Designing a minibinder against a bacterial SagB/ThcOx family dehydrogenase

The target is a bacterial SagB/ThcOx family dehydrogenase, or possibly one domain of it: MLVALAVPGCSRGEESPSPSSVGAASSTVPDATSPLSSSSTSLGKGGVHPLPAPRLAGDMSLEEAIKARRSVRDYTGEPVSLAEVAQLLWAAQGITSERGARAAPSAGGTYPLELYVVAGDVEGLPPGVYHYRPKTHDLVEWGPRDRRAALAEASLNQAWVRTAAVDIVIAAVYARTTQTYGERGIRYVDLEAGHAAENLCLQAVALGLGSVMVGAFYDDEVQGVLDLPADHEPIYVIPVGRPAKL

The starting binder is a 91-residue minibinder: MSEERKLKNIADAMKIEVREFQDKFENGELDEEEIEEYRKQLRKAVQRFKKQYEKVYGDDNEKFEKFKKKFEAALESGNFDEMLKLLDEML

Folding the sequences together gives this model.
């Protein structure tokens, strides 16, 4: 390793304001006084689903998770919980410090990754496509209907994309990083996606879930299936489900 | 540059699909319905490749149409090496 580039921390967007400038009740969900409606039967862009706070302690050691980690392609078909999905998203892109650092390191603090949830069998979350927001730890409704089958078609018909309870898609806005680092920023984005994906997969093991990282797909088809912005380029499709066999 | 990268990405995904098809076919792991599903998916992939190729090199491209004819013939005959070779030649 060359000089520890960690010196830069966040090279921009530094919070020089007082620590209390954002402490004012920003931890509340939008309109926390209103009960969340259970009648949200049709999804459209803009609806917000707060996520359970991540747990910061678990029963499995890091060493146990690393030893147990494997690509899992066979699932029971049982649902996963919203809390489990929230924990996976936090492991991949969650904010873990007061200054806004995320669980996965990001070159220059440029944070190019964008996570999407393709929900099928998730307790507490209707089928559909959702966009993860790390700063508020919530999901924004992105599109209606269970799109796992269409996503599998875009992913070379890999059956585990269709059969998983949920697919988590890591996309990136390369320009956020290449603005700073030029063409080398492409490598940095791809490495960051790998870091985030590995965090997610290790967290899945610790939750008793199985996952696999899918990198073989038609990029434009994935974008089309999920209605991604053109500059959100998919890097990974990550099926997650309950393993059919231990 | 970006459009050329997208073109390469499509070709690379097609090569992965051809290799997976070849492996399963040669190991006797596919029935006739599964073989036809692979063919169907690769024909769709050719259409995606065409659309992106035309963005880079222009509409009504004679080189692409020659590729398409040869690729689809190789697909029907199960000539996996030819399919891979043709994809490489287009890049």
């Amino acid at each position: 390793m060359l000089v520890a580039l960690a010196v830069p921390g966040c090279s921009r967007g530094e919070e020089s304001p007082s620590p209390s400038s954002v402490g004012a009740a920003s931890s509340t969900v939008p309109d926390a006084t209103s009960p969340l409606s259970s009648s949200s039967t049709s999804l459209g862009k803009g609806g917000v689903h707060p996520l359970p706070a991540p747990r910061l302690a678990g029963d499995m050691s890091l060493e146990e998770a690393i030893k147990a980690r494997r690509s899992v392609r066979d699932y029971t078909g049982e649902p996963v919980s919203l809390a489990e999905v929230a924990q996976l998203l936090w492991a991949a892109q969650g904010i873990t410090s007061e200054r806004g650092a995320r669980a996965a390191p990001s070159a220059g603090g440029t944070y190019p990754l964008e996570l999407y949830v393709v929900a099928g069998d998730v307790e507490g979350l209707p089928p559909g496509v959702y966009h993860y927001r790390p700063k508020t730890h919530d999901l924004v409704e992105w599109g209606p209907r269970d799109r796992r089958a269409a996503l599998a078609e875009a992913s070379l018909n890999q059956a585990w994309v269709r059969t998983a309870a949920v697919d988590i898609v890591i996309a990136a806005v390369y320009a956020r990083t290449t603005q700073t680092y030029g063409e080398r920023g492409i490598r940095y984005v791809d490495l960051e996606a790998g870091h985030a994906a590995e965090n997610l997969c290790l967290q899945a093991v610790a939750l008793g879930l199985g996952s696999v990282m899918v990198g073989a797909f038609y990029d434009d088809e994935v974008q089309g299936v999920l209605d991604l912005p053109a500059d959100h380029e998919p890097i990974y499709v990550i099926p997650v489900g309950r393993p059919a066999k231990l | 540059m970006s459009e050329e990268r997208k073109l390469k990405n499509i070709a690379d995904a097609m090569k992965i699909e051809v290799r997976e098809f070849q492996d399963k076919f040669e190991n006797g792991e596919l029935d006739e319905e599964e073989i036809e599903e692979y063919r169907k998916q690769l024909r769709k992939a050719v259409q995606r490749f065409k659309k992106q190729y035309e963005k880079v090199y222009g509409d009504d491209n004679e080189k692409f149409e020659k590729f398409k004819k040869k690729f689809e013939a190789a697909l029907e005959s199960g000539n996996f090496d030819e399919m891979l070779k043709l994809l490489d030649e287009m890049l």

The site includes the target's loop residues Leu156, Asn157, Ala216 and Tyr218, with Tyr174, Ile186 and the acidic Asp219, Asp220, Glu221 and Glu233. The binder approaches it mainly with its first two helices. All structures and binding changes described here are a computational model's predictions, not experimental observations. Each mutant is made from the running best and compared with it, beginning with the starting binder.

Does changing Ala45 to Met strengthen binding to the target? No, predicted binding gets weaker. Ala45, in the binder's second helix, rests against the target's Tyr218. Methionine may be too long for that space, though the mutant has no reliable pose to confirm this. Ala45 stays.

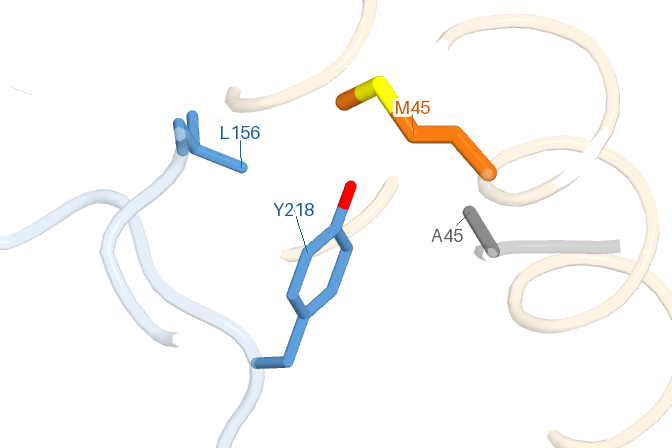
Ala45 to Met beside the target's Leu156 and Tyr218, with the old side chain in gray, the new one in orange and target residues in blue. Each close-up shows one of several predicted models, with close polar atoms joined by dashes; the text goes by what most predictions agree on, which may be fewer bonds.

Would Glu37 to Phe together with Arg48 to Phe be a step backward? No, in the model it is more like standing still. In the second helix, Glu37 grazes the target's Asn157, while Arg48 lies against the target's Glu221 and forms a salt bridge with it. Phenylalanine cannot make that bridge, but the mutant's placement is too uncertain to show what either ring does. Neither substitution is kept.

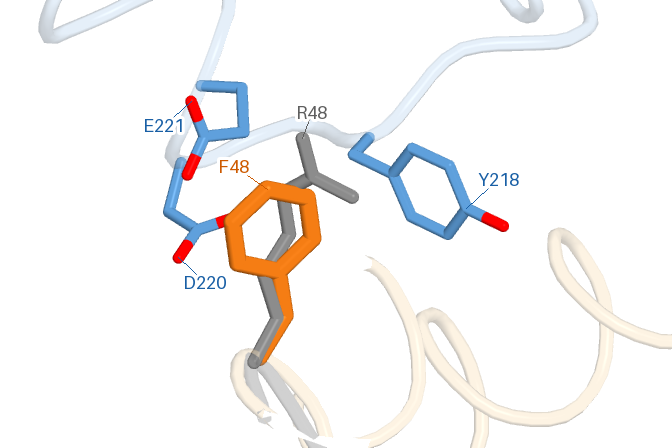
Arg48 to Phe, laid onto the earlier pose, with the target's Tyr218, Asp220 and Glu221.

How does Arg48 to Gly rate as a modification? Beneficial, most likely, by the prediction. The salt bridge disappears and glycine only brushes the target's Asp220, but the binder's Lys44, one turn away, now settles against Glu221. The bridge appears dispensable, and removing the long side chain may let this helix sit more comfortably. This mutant becomes the running best.

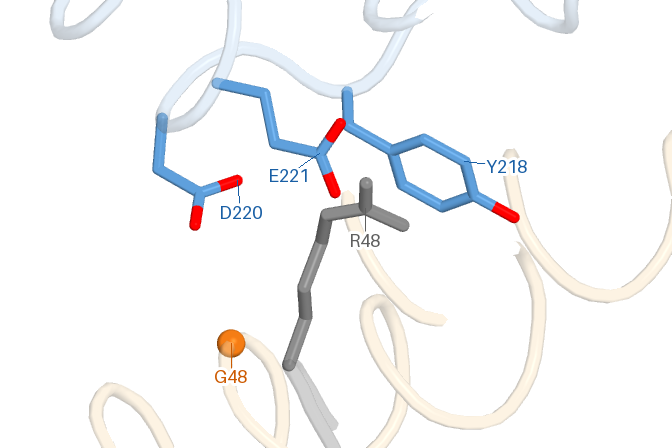
Arg48 to Gly near the target's Tyr218, Asp220 and Glu221.

Does Met1 to Leu bring about stronger binding than that of the running best? Yes, stronger binding is predicted. At the binder's N-terminus, methionine touches the target's Tyr174 and Glu233, and its backbone hydrogen-bonds to Glu233. Leucine preserves all this and also reaches the target's Ile186, a plausible partner for a branched hydrophobic side chain. Leu1 is carried forward.

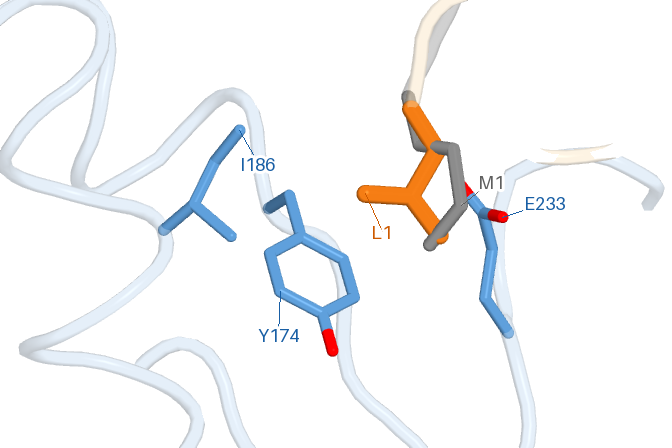
Met1 to Leu, with the old binder laid onto the new pose, beside the target's Tyr174, Ile186 and Glu233.

Does Glu4 to Ser undermine what the running best already does well? No, it keeps pace in the model. Neither side chain makes lasting contact with the target from this spot in the first helix, which may be why the lost charge matters little. Glu4 remains.

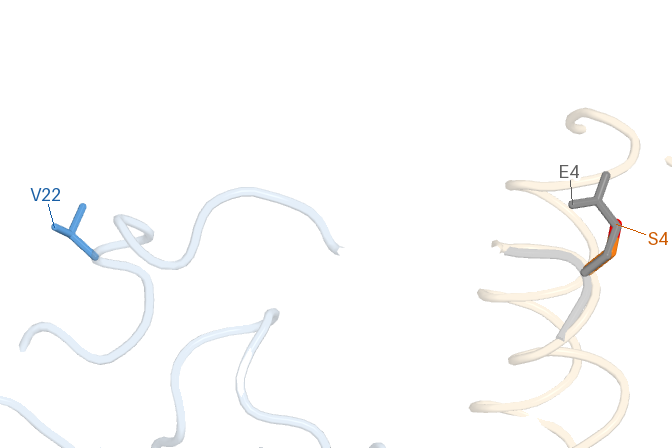
Glu4 to Ser, with the target's Val22.

Does Ala13 to Gly tighten the binder's hold? No, binding is expected to weaken. Ala13, in the first helix, sets its methyl group against the target's Tyr218, whereas glycine hardly reaches the ring. The loss of that small nonpolar contact, perhaps along with glycine's tendency to loosen a helix, could explain the result. Ala13 is retained.

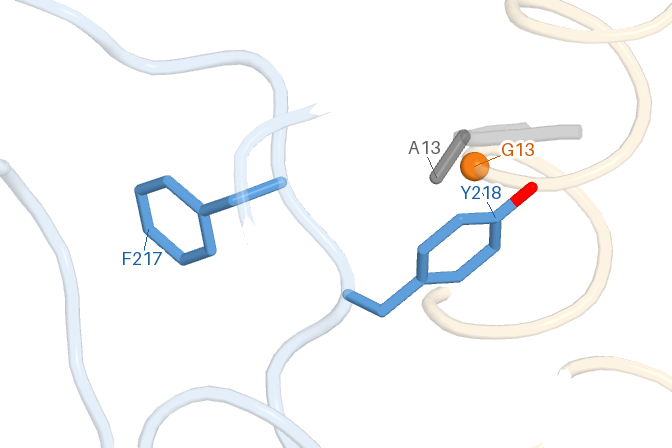
Ala13 to Gly beside the target's Phe217 and Tyr218.

Would Glu17 to Ile set the binder back? Yes, predicted binding worsens sharply. From the first helix, Glu17 leans on the target's Leu156 and hydrogen-bonds to Tyr218. Isoleucine's side chain cannot form that bond, which is a likely cause, although the model finds no dependable pose for this mutant. Glu17 stays.

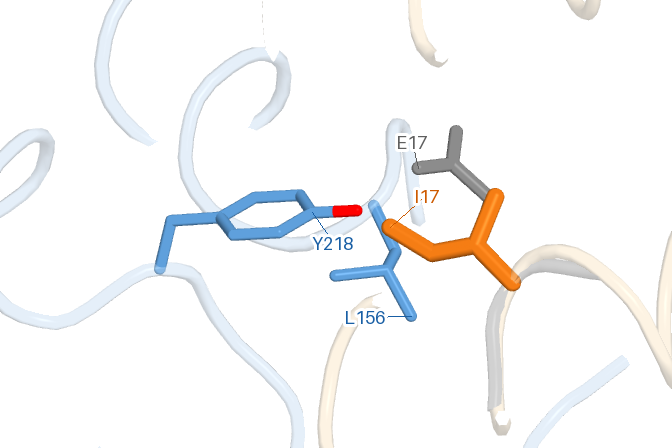
Glu17 to Ile, laid onto the earlier pose, with the target's Leu156 and Tyr218.

How does Asp88 to Tyr rate? Neutral, most likely, according to the model. Position 88 is in the binder's fourth helix, and neither aspartate nor tyrosine holds a contact with the target, so the ring seems to have nothing to work with. The substitution is not adopted.

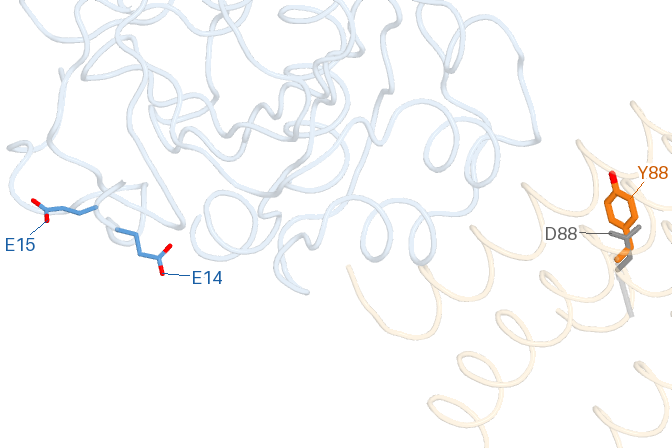
Asp88 to Tyr, with the target's Glu14 and Glu15.

Does Leu1 to Asp combined with Lys6 to Leu yield stronger binding? No, computed binding weakens greatly. Leu1 lies against the target's Tyr174, Ile186 and Glu233, and Lys6, in the first helix, just reaches Glu233. The pair adds a negative charge and removes a positive one near that glutamate, while giving up leucine's hydrophobic contact. Any of these could hurt, but the pose is uncertain and neither substitution is tested alone. Both are dropped.

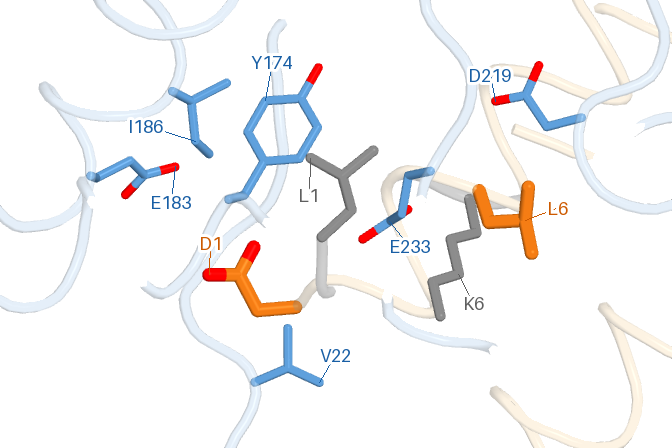
Leu1 to Asp and Lys6 to Leu, laid onto the earlier pose, with target residues including Tyr174, Ile186, Asp219 and Glu233.

Does Gln41 to Ile undercut the running best? No, it is predicted to keep pace. Gln41, in the second helix, touches the target's Asn157 and hydrogen-bonds to it. Isoleucine gives up the bond but lies against both Asn157 and the target's Glu153, apparently an even trade. The running best is unchanged.

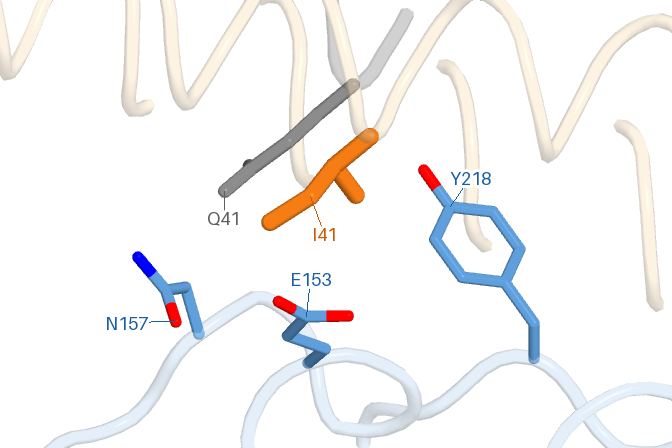
Gln41 to Ile among the target's Glu153, Asn157 and Tyr218.

Does Gln41 to Arg strengthen binding? Yes, in the model it does. Arginine still rests on the target's Asn157, without glutamine's hydrogen bond. Elsewhere, the binder's Ile10 gains contact with the target's Asp220, while the binder's Ile16 loses touch with Ala216. Arginine makes no salt bridge, so the gain may come from a small adjustment across the interface. Arg41 joins the running best.

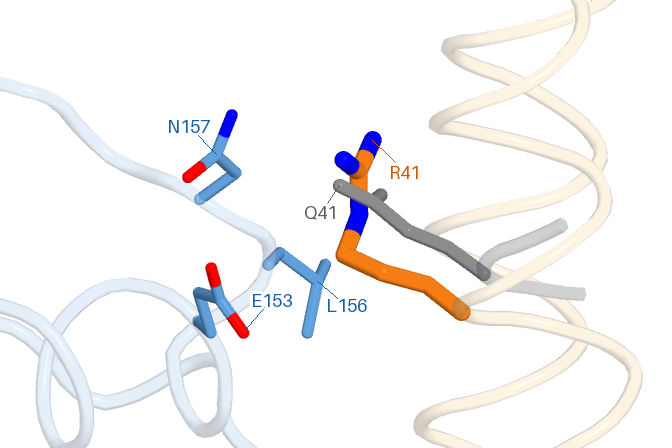
Gln41 to Arg beside the target's Glu153, Leu156 and Asn157.

Would Leu1 to Phe along with Glu20 to Met be a step backward? No, it is a predicted step forward. Phe1 keeps contact with the target's Ile186 but lets go of Tyr174 and Glu233, backbone hydrogen bond included. In the first helix, Glu20 only skims the target's Leu156, whereas Met20 lies properly against it. Both new side chains meet hydrophobic partners, which may explain the gain, but their shares cannot be separated. Both are carried forward.

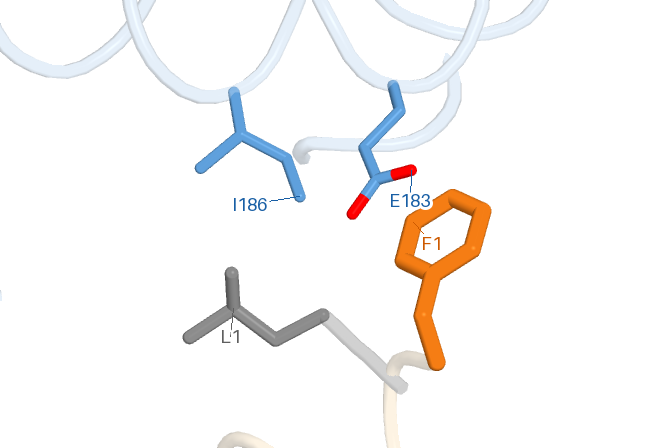
Leu1 to Phe, with the old binder laid onto the new pose, near the target's Glu183 and Ile186.

How does Arg5 to Asp rate as a modification? Very harmful, the prediction suggests. Arg5, early in the first helix, lies along the target's Ile186 and forms a salt bridge with Glu233. Aspartate holds no contact, and the binder takes a different pose. A short acidic side chain would lack arginine's reach and repel Glu233, so Arg5 looks like an anchor. It is kept.

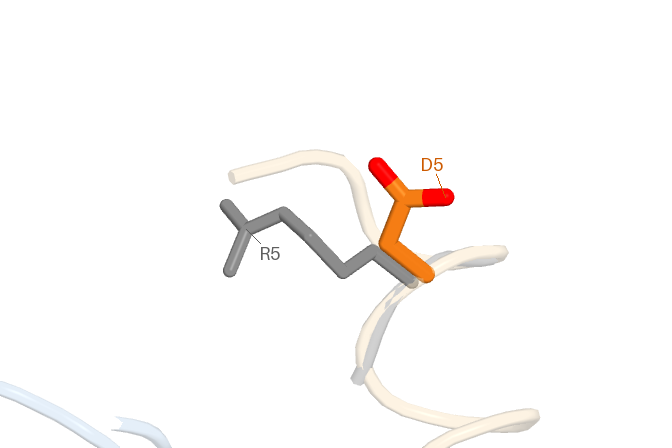
Arg5 to Asp, with the old binder laid onto the new pose and no target residue near enough to draw.

Does Glu17 to Ala paired with Leu42 to Met bind more strongly than the running best? No, modelled binding weakens. Ala17 still touches the target's Leu156 but loses both glutamate's packing and its hydrogen bond with Tyr218. At position 42 in the second helix, leucine and methionine alike only graze Tyr218. The loss at position 17 is the likelier cause, in line with the isoleucine mutant, though the pairing leaves this unproven. Neither substitution is kept.

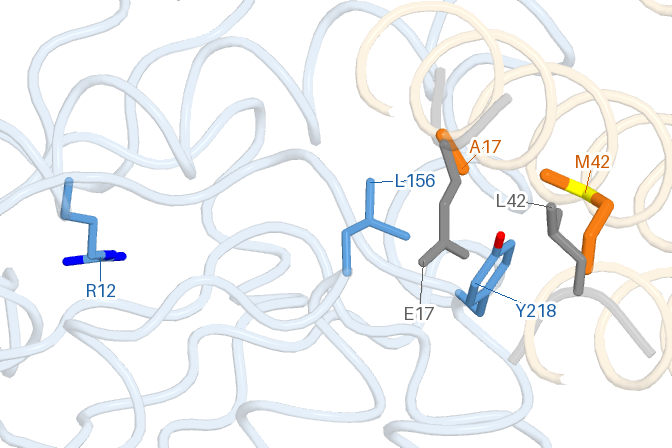
Glu17 to Ala and Leu42 to Met, with the target's Arg12, Leu156 and Tyr218.

Do Arg5 to His and Met20 to Tyr undermine the running best? Yes, in the prediction they do. His5 loses arginine's contacts with the target's Ile186 and Glu233, while Tyr20 keeps Leu156 and adds the target's Leu2 and Gln158. The pose shifts: the binder's Ile10 moves from Asp220 to Tyr218, its Arg41 reaches Tyr218 and hydrogen-bonds to the backbone of Glu153, and its Asn9 loses a hydrogen bond to Asp219. Losing Arg5 may again be the trouble, but tyrosine's own effect is unknown. Both substitutions are set aside.

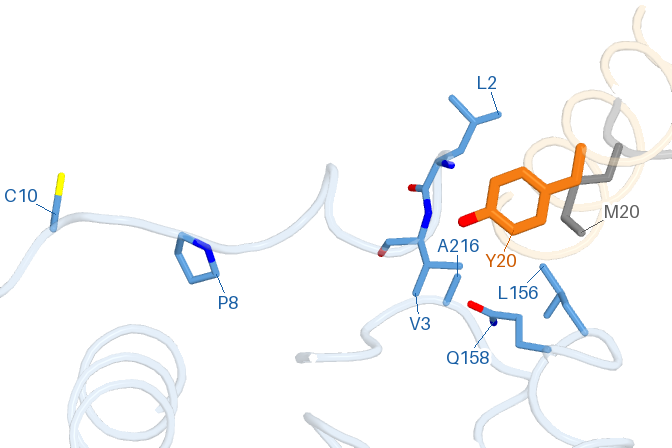
Met20 to Tyr, with target residues including Leu2, Leu156 and Gln158.

Does Arg41 to Lys strengthen binding? No, predicted binding gets weaker. Lysine trades arginine's contact with the target's Asn157 for a hydrogen bond to the backbone of Glu153 and a salt bridge with Glu221, and the binder's Ile10 comes away from Asp220. Positive charge alone evidently does not account for arginine's advantage, and the lost packing may outweigh the new polar bonds. Arg41 stays.

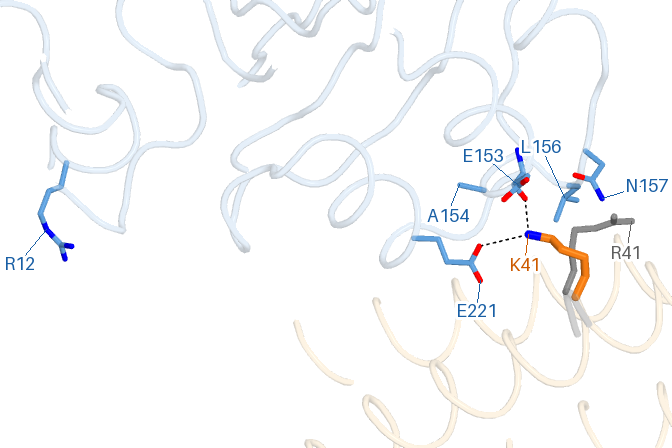
Arg41 to Lys, with target residues including Glu153, Asn157 and Glu221.

Would Arg19 to Phe be a step backward? Yes, a large one in the model. Neither side chain has a lasting target contact from this position in the first helix, although the binder's Ile10 again loses Asp220. The contacts do not explain so large a drop. Arg19 is retained.

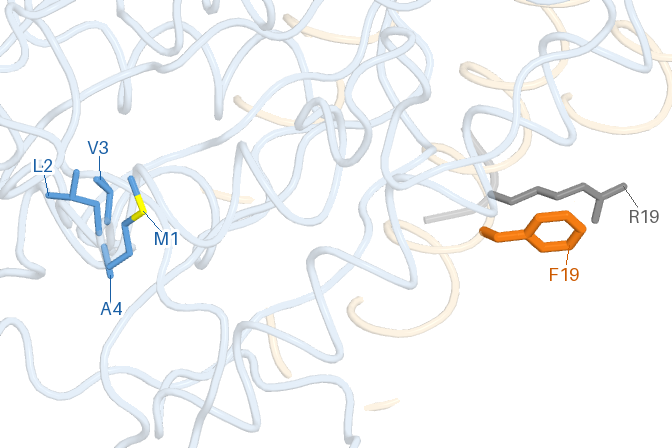
Arg19 to Phe, with the target's Met1, Leu2, Val3 and Ala4.

The best design overall has a confidently modelled interface and is predicted to bind far better than the start. It carries Met1 to Phe, Glu20 to Met, Gln41 to Arg and Arg48 to Gly: FSEERKLKNIADAMKIEVRMFQDKFENGELDEEEIEEYRKRLRKAVQGFKKQYEKVYGDDNEKFEKFKKKFEAALESGNFDEMLKLLDEML

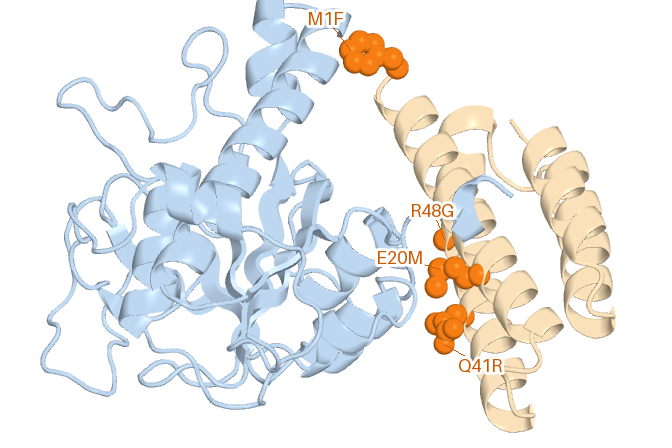
The whole final complex, with the target in pale blue, the binder in pale orange and side chains that differ from the start as orange spheres.

What does this target want from a binder? The predictions favor a close fit around the target's Tyr218, with the binder's small Ala13 and Ala45 against it, Met14 alongside and Glu17 supplying a hydrogen bond. They also favor hydrophobic partners for the target's Leu156 and Ile186: the binder's Ile16 and Met20 at the former, and Leu or Phe at position 1 at the latter, with Met20 and Phe1 supported only as a pair.

Toward the target's acidic residues, the favored binder offers Arg5 and Lys6 to Glu233, Asn9 to Asp219, Ile10 to Asp220 and Lys44 to Glu221. Arginine is preferred at position 41, against the target's Asn157, and glycine at 48.

The predictions argue against shrinking Ala13, enlarging Ala45 to methionine, making position 17 nonpolar, replacing Arg5 or putting phenylalanine at 19, and probably against adding negative charge near the target's Glu233. The substitutions tried at binder positions 4 and 88 make little difference. A salt bridge is no guarantee of better predicted binding, since the designs bridging to the target's Glu221 from Arg48 or Lys41 fare worse than their counterparts with Gly48 or Arg41.